Target, a PEGA domain-containing protein from Flavobacteriaceae: MKKILLLLCLFPFLMANQCNDDDDNGQVNCTQEARAGLNVTVHDAVTHAVLTESVTVVATEGTYIETLELIPGSDIFSGAWERQGSYVLTVSKEGYQTYTSETIVVTADVCHVIPQNVMVQLVPQ

Starting binder, a nanobody: QVQLQESGGGLVQPGGSLRLSCAASGTILSRNLVGWYRQAPGKERELVASIIFDGRPHYAESVEGRFTISRDNVKNTLYLQMNSLKPEDTAMYYCRDFPRKSWGQGTQVTVSS

Predicted complex (target, then binder):
């Protein structure tokens, strides 16, 4: 992973410059703040109410399994702290159909993961 | 593996005050997304106070106005100032660093006459 993203935005033309390849060319001082690669909010698909109580959000990449943690004072389940990867989310709550996402790709710039903000709607059983 | 250490707990009378401290051994405690939880015997661990994404403090309703969370960036230490303590505040108090997924071992706070 090291910081060198060989960005696809370097097509034959230079329209999408700064594809996070800059660090090897200069001095970059990264903050020590950790960033969550996955930030998930969960809603009832019918009422649109925010769901947090007894909600479980799990991110999986191969053998890696992480239960995302609800950040206190927010409605956001966060995880994949500074971890790039291709994740599938599984979101569950009693009384709701379990949700499984498409693949969510977390990439990084030279310093930190680029956060993915995901809104999940749970369908009542 | 425990990387956080809490201190400052103890026995105090109702109405008294305590200040808890939390430091990360051999590393730097996160600046934001840190907090204090507590667990009374036979109960689930519950949030007490946190510093979240934008650096603002957040408090459980039961402690708002009595407790103050703060962080000293020079000392890399998280604090919980607890004033006007009540018997209901008796619990083991834990520090949490969310990005590091770290808990401390806890420090006991006992409020009784």
């Amino acid at each position: 992973m090291k910081k060198i993203l060989l960005l696809l935005c370097l097509f034959p033309f230079l329209m999408a410059n700064q594809c996070n390849d800059d660090d090897d060319n200069g001095q970059v001082n990264c903050t020590q703040e950790a960033r969550a690669g996955l930030n998930v909010t969960v809603h009832d698909a019918v009422t649109h109410a925010v769901l947090t109580e007894s909600v479980t959000v799990v991110a999986t990449e191969g053998t890696y399994i992480e239960t995302l943690e609800l950040i206190p004072g927010s409605d956001i389940f966060s995880g994949a702290w500074e971890r790039q990867g291709s994740y599938v989310l599984t979101v569950s709550k009693e009384g709701y159909q379990t949700y499984t996402s498409e693949t969510i790709v977390v990439t990084a710039d030279v310093c930190h993961v680029i956060p993915q903000n995901v809104m999940v709607q749970l369908v009542p059983q | 593996q425990v990387q956080l250490q809490e201190s400052g707990g103890g026995l105090v009378q109702p109405g008294g005050s305590l200040r808890l401290s939390c430091a990360a051994s051999g590393t730097i405690l996160s600046r934001n997304l840190v907090g204090w939880y507590r667990q009374a015997p036979g109960k689930e661990r519950e949030l007490v106070a946190s510093i979240i994404f934008d650096g603002r403090p957040h408090y459980a309703e039961s402690v708002e106005g009595r407790f103050t969370i703060s962080r000293d960036n020079v000392k890399n230490t998280l604090y919980l100032q607890m004033n006007s303590l009540k018997p209901e505040d008796t619990a083991m108090y834990y520090c949490r660093d969310f990005p590091r997924k770290s808990w401390g071992q806890g420090t006991q706070v006992t409020v009784s006459s």

Numbering is sequential along each chain, with no antibody scheme. The site on the target spans loop residues Gln32 to Ala34, Glu69 to Gly73 and Trp81, with strand residues including Glu66 and Thr67. It sets acidic side chains beside a nonpolar patch, and the nanobody meets it mainly through its three binding loops, CDR1, CDR2 and CDR3. All structures and effects described here are computed predictions, judged at the interface, and none is measured. Each variant is built on the running best and compared with it.

What happens with p.Asn32Val + p.His58Leu + p.Pro99Gly, one change in each loop?

Result: The variant is predicted to bind far worse and has no reliable placement. In the starting binder, Asn32 grazes target Glu33, His58 rests on target Pro72 and Gly73, and Pro99 lies against target Ala34 and Trp81. Glycine offers no side chain for packing, but the three effects cannot be separated.

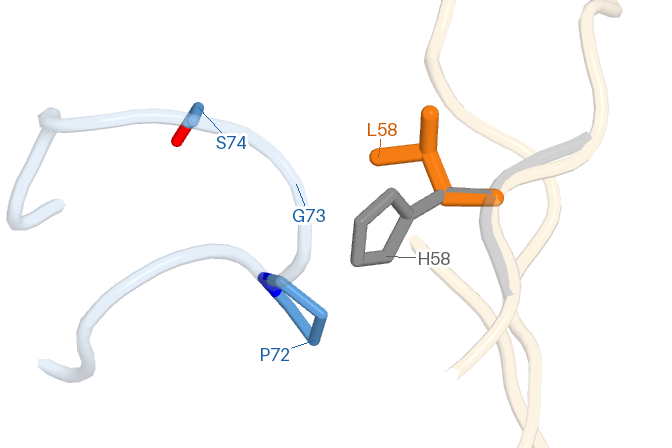
p.His58Leu overlaid on the earlier pose near target Pro72, Gly73 and Ser74, with the old side chain gray, the new one orange and the target blue. These views use one predicted model apiece and draw its polar contacts as dashes; only those that persist from model to model count as bonds in the text.

How does p.His58Tyr fare in CDR2?

Result: It comes out behind in the prediction, with no dependable pose. Tyrosine keeps an aromatic ring but is longer than histidine, which may suit the turn at target Pro72 and Gly73 poorly.

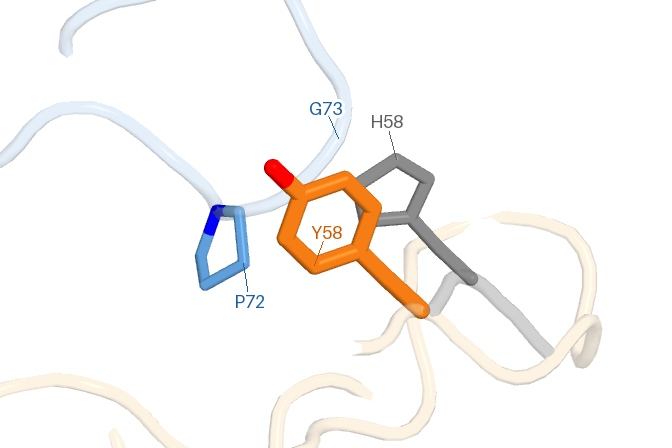
p.His58Tyr beside target Pro72 and Gly73.

What about p.Ser50Asp, also in CDR2?

Result: This variant is much less likely to bind, by the model, and its placement is uncertain. Binder Ser50 just brushes target Pro72. Aspartate adds bulk and negative charge, plausibly unwelcome beside a nonpolar ring on an acidic target.

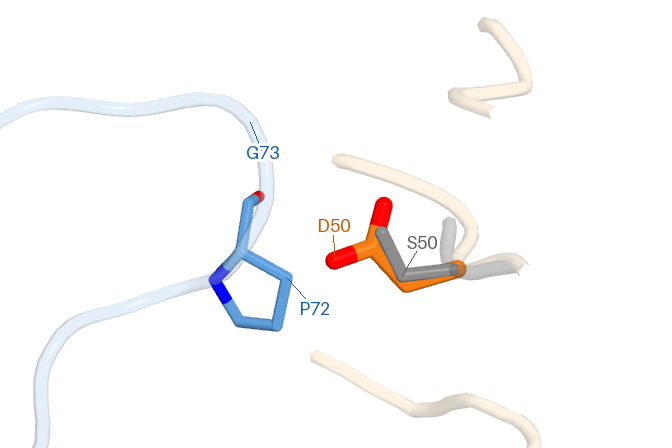
p.Ser50Asp overlaid on the earlier pose near target Pro72 and Gly73.

What does p.Pro99Val do in CDR3?

Result: It is predicted to strengthen binding and becomes the running best. Valine keeps proline's contacts with target Ala34 and Trp81, but the pose shifts. Binder Arg31 now meets target Gln32 and forms a backbone-to-backbone hydrogen bond with Ala34. Binder Phe53 trades target Ile71 and Ile76 for Glu33, and binder Leu33 leaves Trp81. Removing proline's ring may free the loop to settle while preserving nonpolar packing.

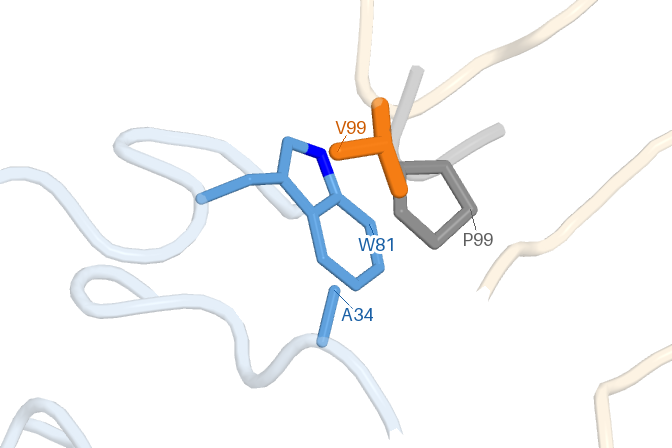
p.Pro99Val beside target Ala34 and Trp81.

With Val99 carried forward, how does p.Arg31Val fare in CDR1?

Result: It falls far behind in the prediction, and no trustworthy pose emerges. Binder Arg31 touches target Gln32, but its hydrogen bond to Ala34 uses backbone atoms that valine also has. These contacts do not explain so large a drop.

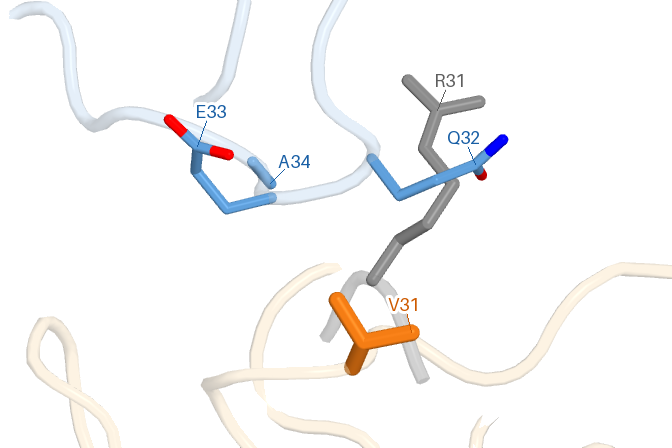
p.Arg31Val near target Gln32, Glu33 and Ala34.

What follows from p.Phe53Ile in CDR2?

Result: The variant is predicted to bind worse. Isoleucine keeps the contact with target Glu33 and also reaches Trp81, so an added contact need not help. A flat ring may fit here better than a branched chain.

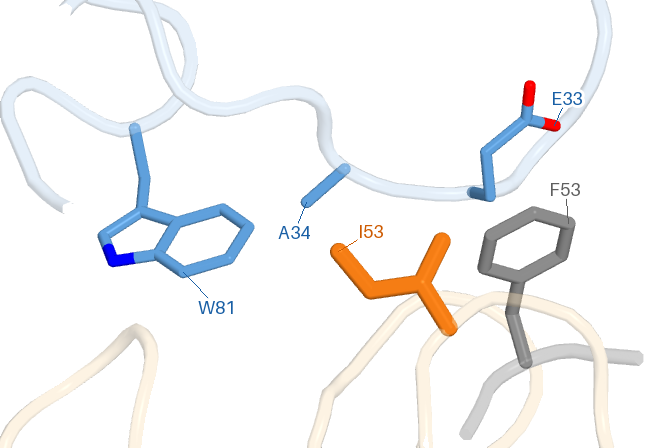
p.Phe53Ile near target Glu33, Ala34 and Trp81.

What about p.Leu33Ile + p.Ser50Ile + p.Phe53Leu, across CDR1 and CDR2?

Result: Together they are predicted to weaken binding greatly, leaving the pose unresolved. In the running best, these positions touch target Ile71, Pro72 and Glu33, respectively. Isoleucine could crowd the space serine occupies, though no change is isolated.

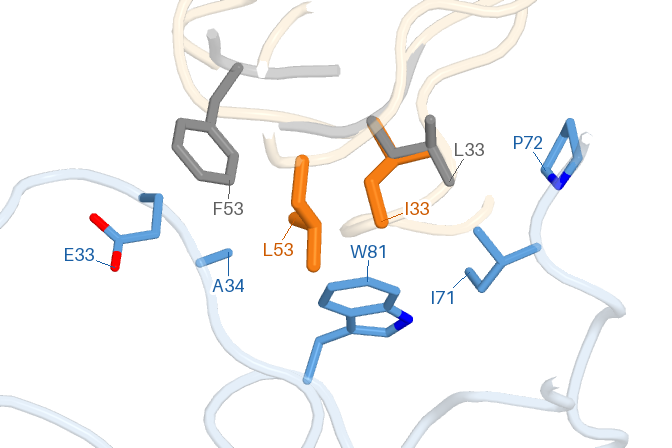
p.Leu33Ile and p.Phe53Leu overlaid on the earlier pose near target Glu33, Ile71 and Trp81.

How does p.Arg31Ser + p.Leu33Ile + p.Val99Pro compare?

Result: It is less likely to bind, by the model. Binder Ile33 still meets target Ile71, and Pro99 still meets Ala34 and Trp81, but the pose moves. Ser31 touches target Glu33 instead of Gln32 and lacks the backbone bond to Ala34. Binder Ile28 picks up Gln32, while Phe53 loses Glu33. Restoring proline may undo the earlier rearrangement.

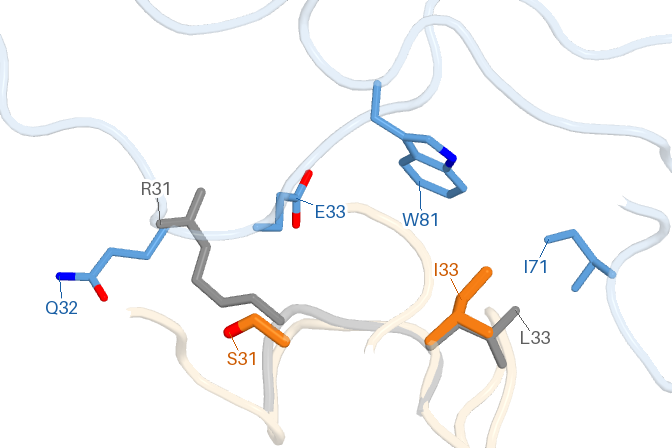
p.Arg31Ser and p.Leu33Ile near target Gln32, Glu33, Ile71 and Trp81.

What happens with p.Arg31His + p.Asn32His + p.Arg96Gly, in CDR1 and CDR3?

Result: The combination comes out behind in the prediction. Binder His31 spreads over target Thr31 to Glu33, swapping the Ala34 bond for one to Gln32's backbone, and binder His32 skims Gln32. Binder Thr27 and Arg100 also bond to Gln32. However, Gly96 loses arginine's salt bridge to target Glu69, and binder Ser50, Phe53 and Val99 each lose a contact. These losses seem to outweigh the gains.

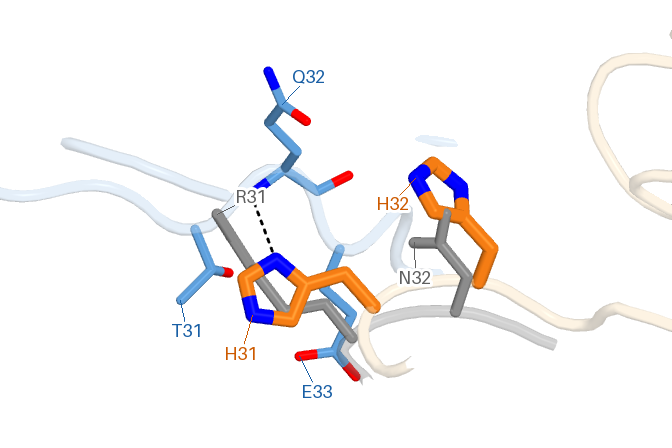
p.Arg31His and p.Asn32His near target Thr31, Gln32 and Glu33.

What about p.Arg31His + p.Phe53Lys + p.His58Tyr?

Result: This variant is predicted to bind far worse and cannot be placed with confidence. Lysine might seem a natural partner for target Glu33, but it replaces a ring that rests there. Tyr58 has already fared poorly alone, and position 31's contacts are also at stake, so the cause remains open.

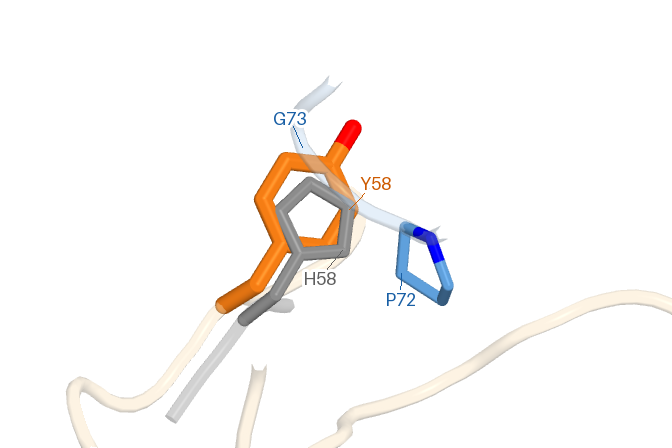
p.His58Tyr beside target Pro72 and Gly73.

How does p.Ser30Arg + p.Ser50Ile + p.Lys101Asn fare, spanning all three loops?

Result: It is far less likely to bind, by the model, with no settled pose. Binder Ser30 has no lasting contact, and Ser50 lies against target Pro72. Binder Lys101 forms a salt bridge with target Glu66 and a hydrogen bond to Thr67's backbone. Neutral asparagine cannot form that bridge, which may contribute.

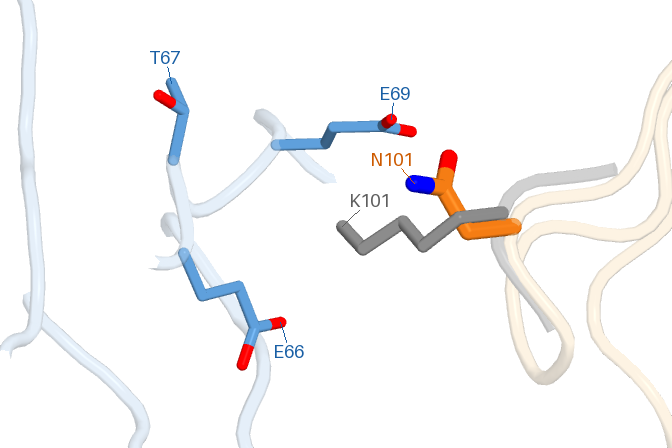
p.Lys101Asn overlaid on the earlier pose near target Glu66, Thr67 and Glu69.

What does p.Arg31Leu do?

Result: It is predicted to weaken binding. Leucine still lies against target Gln32, but the backbone bond to Ala34 disappears. The side chain may influence how CDR1 presents its backbone.

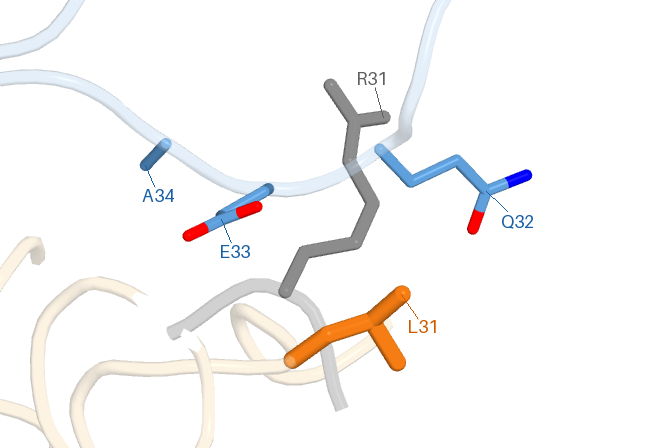
p.Arg31Leu near target Gln32, Glu33 and Ala34.

What follows from p.Arg31Ser + p.Asn32Tyr + p.Val99Phe?

Result: The variant comes out far behind in the prediction and lacks a reliable pose. All three positions adjoin target Ala34 in the running best. Two added aromatic rings could overfill that area, although none of the changes is tested separately.

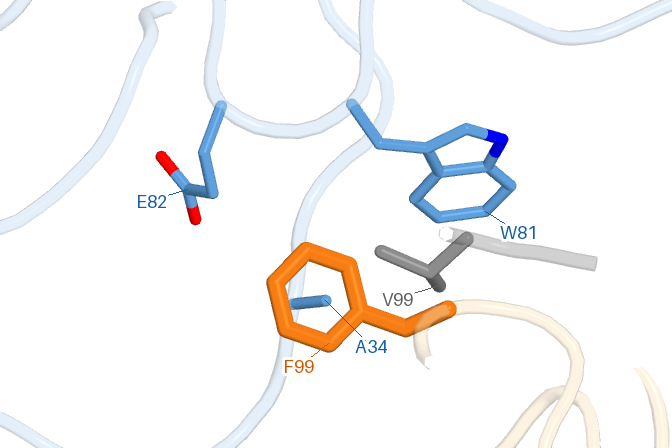
p.Val99Phe near target Ala34, Trp81 and Glu82.

How does p.Lys101Tyr compare?

Result: It is predicted to bind much worse, with no dependable placement. Tyrosine can donate a hydrogen bond but has no positive charge to pair with target Glu66. This single change suggests that lysine's charge and flexible reach matter.

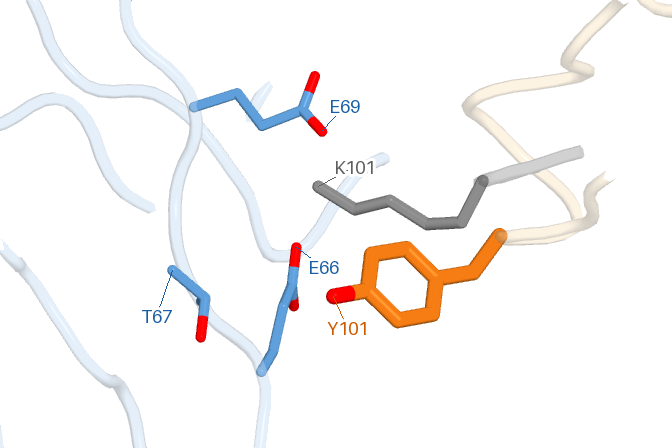
p.Lys101Tyr near target Glu66, Thr67 and Glu69.

What about p.Val99Ser?

Result: It is much less likely to bind, by the model, and the pose becomes uncertain. Serine is smaller and more polar than valine, so it probably covers target Ala34 and Trp81 poorly. Merely lacking proline's ring is not enough.

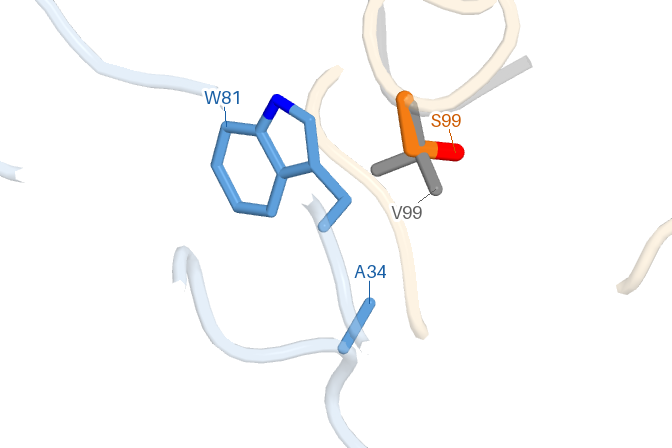
p.Val99Ser overlaid on the earlier pose near target Ala34 and Trp81.

What happens with p.His58Gln?

Result: The change is predicted to weaken binding sharply, and no credible pose is found. Glutamine can mimic some of histidine's hydrogen bonding, but lacks the compact ring that appears to suit target Pro72 and Gly73.

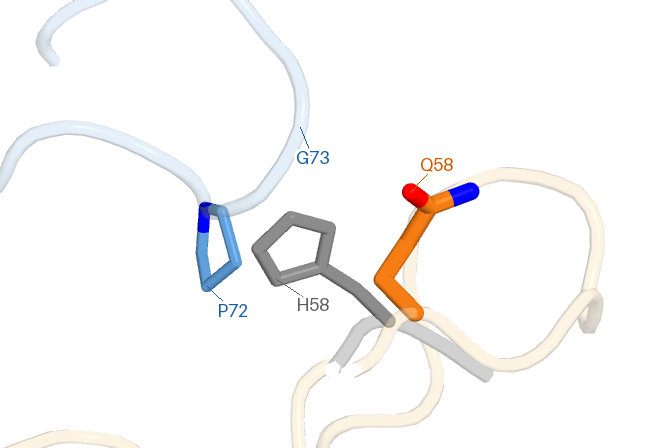
p.His58Gln beside target Pro72 and Gly73.

How does p.Arg31Gly + p.Phe98Tyr + p.Val99Pro fare?

Result: It comes out behind in the prediction. Binder Tyr98 keeps phenylalanine's contacts with target Glu69 and Pro72 and adds Ile71, while Pro99 retains Ala34 and Trp81. As the pose shifts, binder Leu33 regains Trp81 and Ile52 meets Ile71 and Gly73. But Gly31 makes no lasting contact, and Phe53 leaves Glu33. Losing hold of target Gln32 to Ala34 may be the cost.

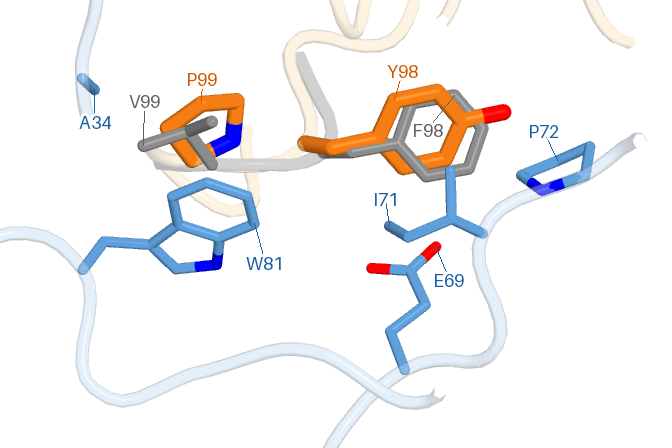
p.Phe98Tyr and p.Val99Pro near target Ala34, Glu69, Ile71, Pro72 and Trp81.

What does p.Arg31Val + p.Arg56Thr + p.Pro57Thr do, in CDR1 and CDR2?

Result: This variant is predicted to bind better and becomes the running best. Binder Val31 keeps the contact with target Gln32 and the backbone bond to Ala34, and adds Glu33. Binder positions 56 and 57 make no steady target contact before or after. Since Val31 alone fares badly, the outcome depends on one or both threonines. They may reshape CDR2, but the contacts do not show how.

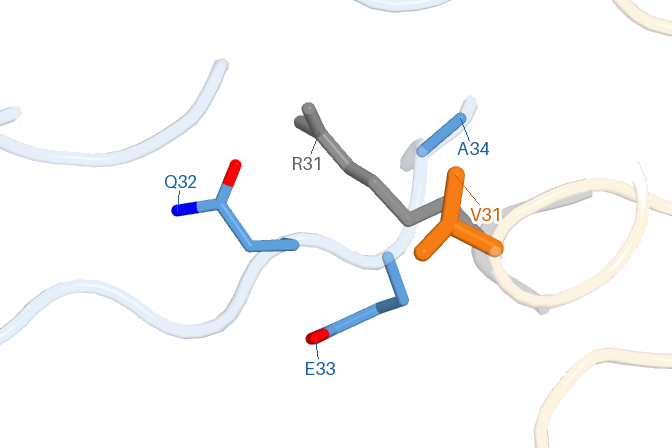
p.Arg31Val near target Gln32, Glu33 and Ala34.

The best design overall carries p.Arg31Val + p.Arg56Thr + p.Pro57Thr + p.Pro99Val. It is predicted to bind far better than the start, with moderate confidence in its modelled interface.

Final binder: QVQLQESGGGLVQPGGSLRLSCAASGTILSVNLVGWYRQAPGKERELVASIIFDGTTHYAESVEGRFTISRDNVKNTLYLQMNSLKPEDTAMYYCRDFVRKSWGQGTQVTVSS

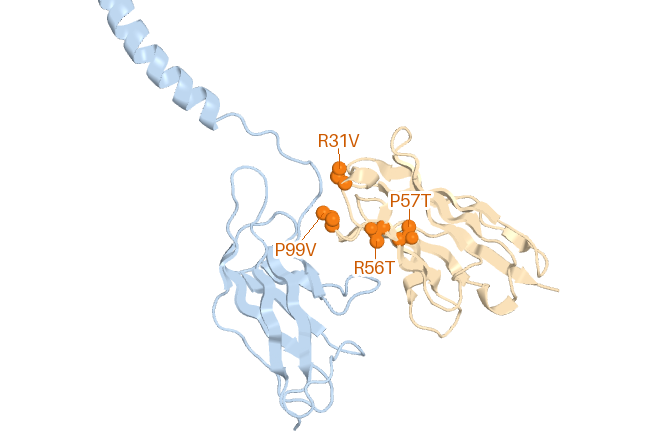
The final complex, with the target pale blue, the binder pale orange and side chains that differ from the start as orange spheres.

What, then, does this target want? The predictions favor positive charges facing its acidic residues: binder Lys101 bridges target Glu66 and Glu69, and Arg96 also pairs with Glu69. They favor a compact nonpolar side chain at binder position 99, with valine the best tried against target Ala34 and Trp81. Around target Ile71 to Gly73, they keep the binder's nonpolar Leu33, framework Leu47 and Phe98, its small Ser50 and the ring of His58. They also favor the ring of binder Phe53 against target Glu33, and a CDR1 backbone bond to target Ala34, which Val31 supplies when accompanied by Thr56 and Thr57.

On the binder, the predictions argue against removing the charge at 101, replacing His58, and putting serine at 99 or aspartate at 50. Added bulk at 50 or 99 also fares poorly, though it is tested only in combinations.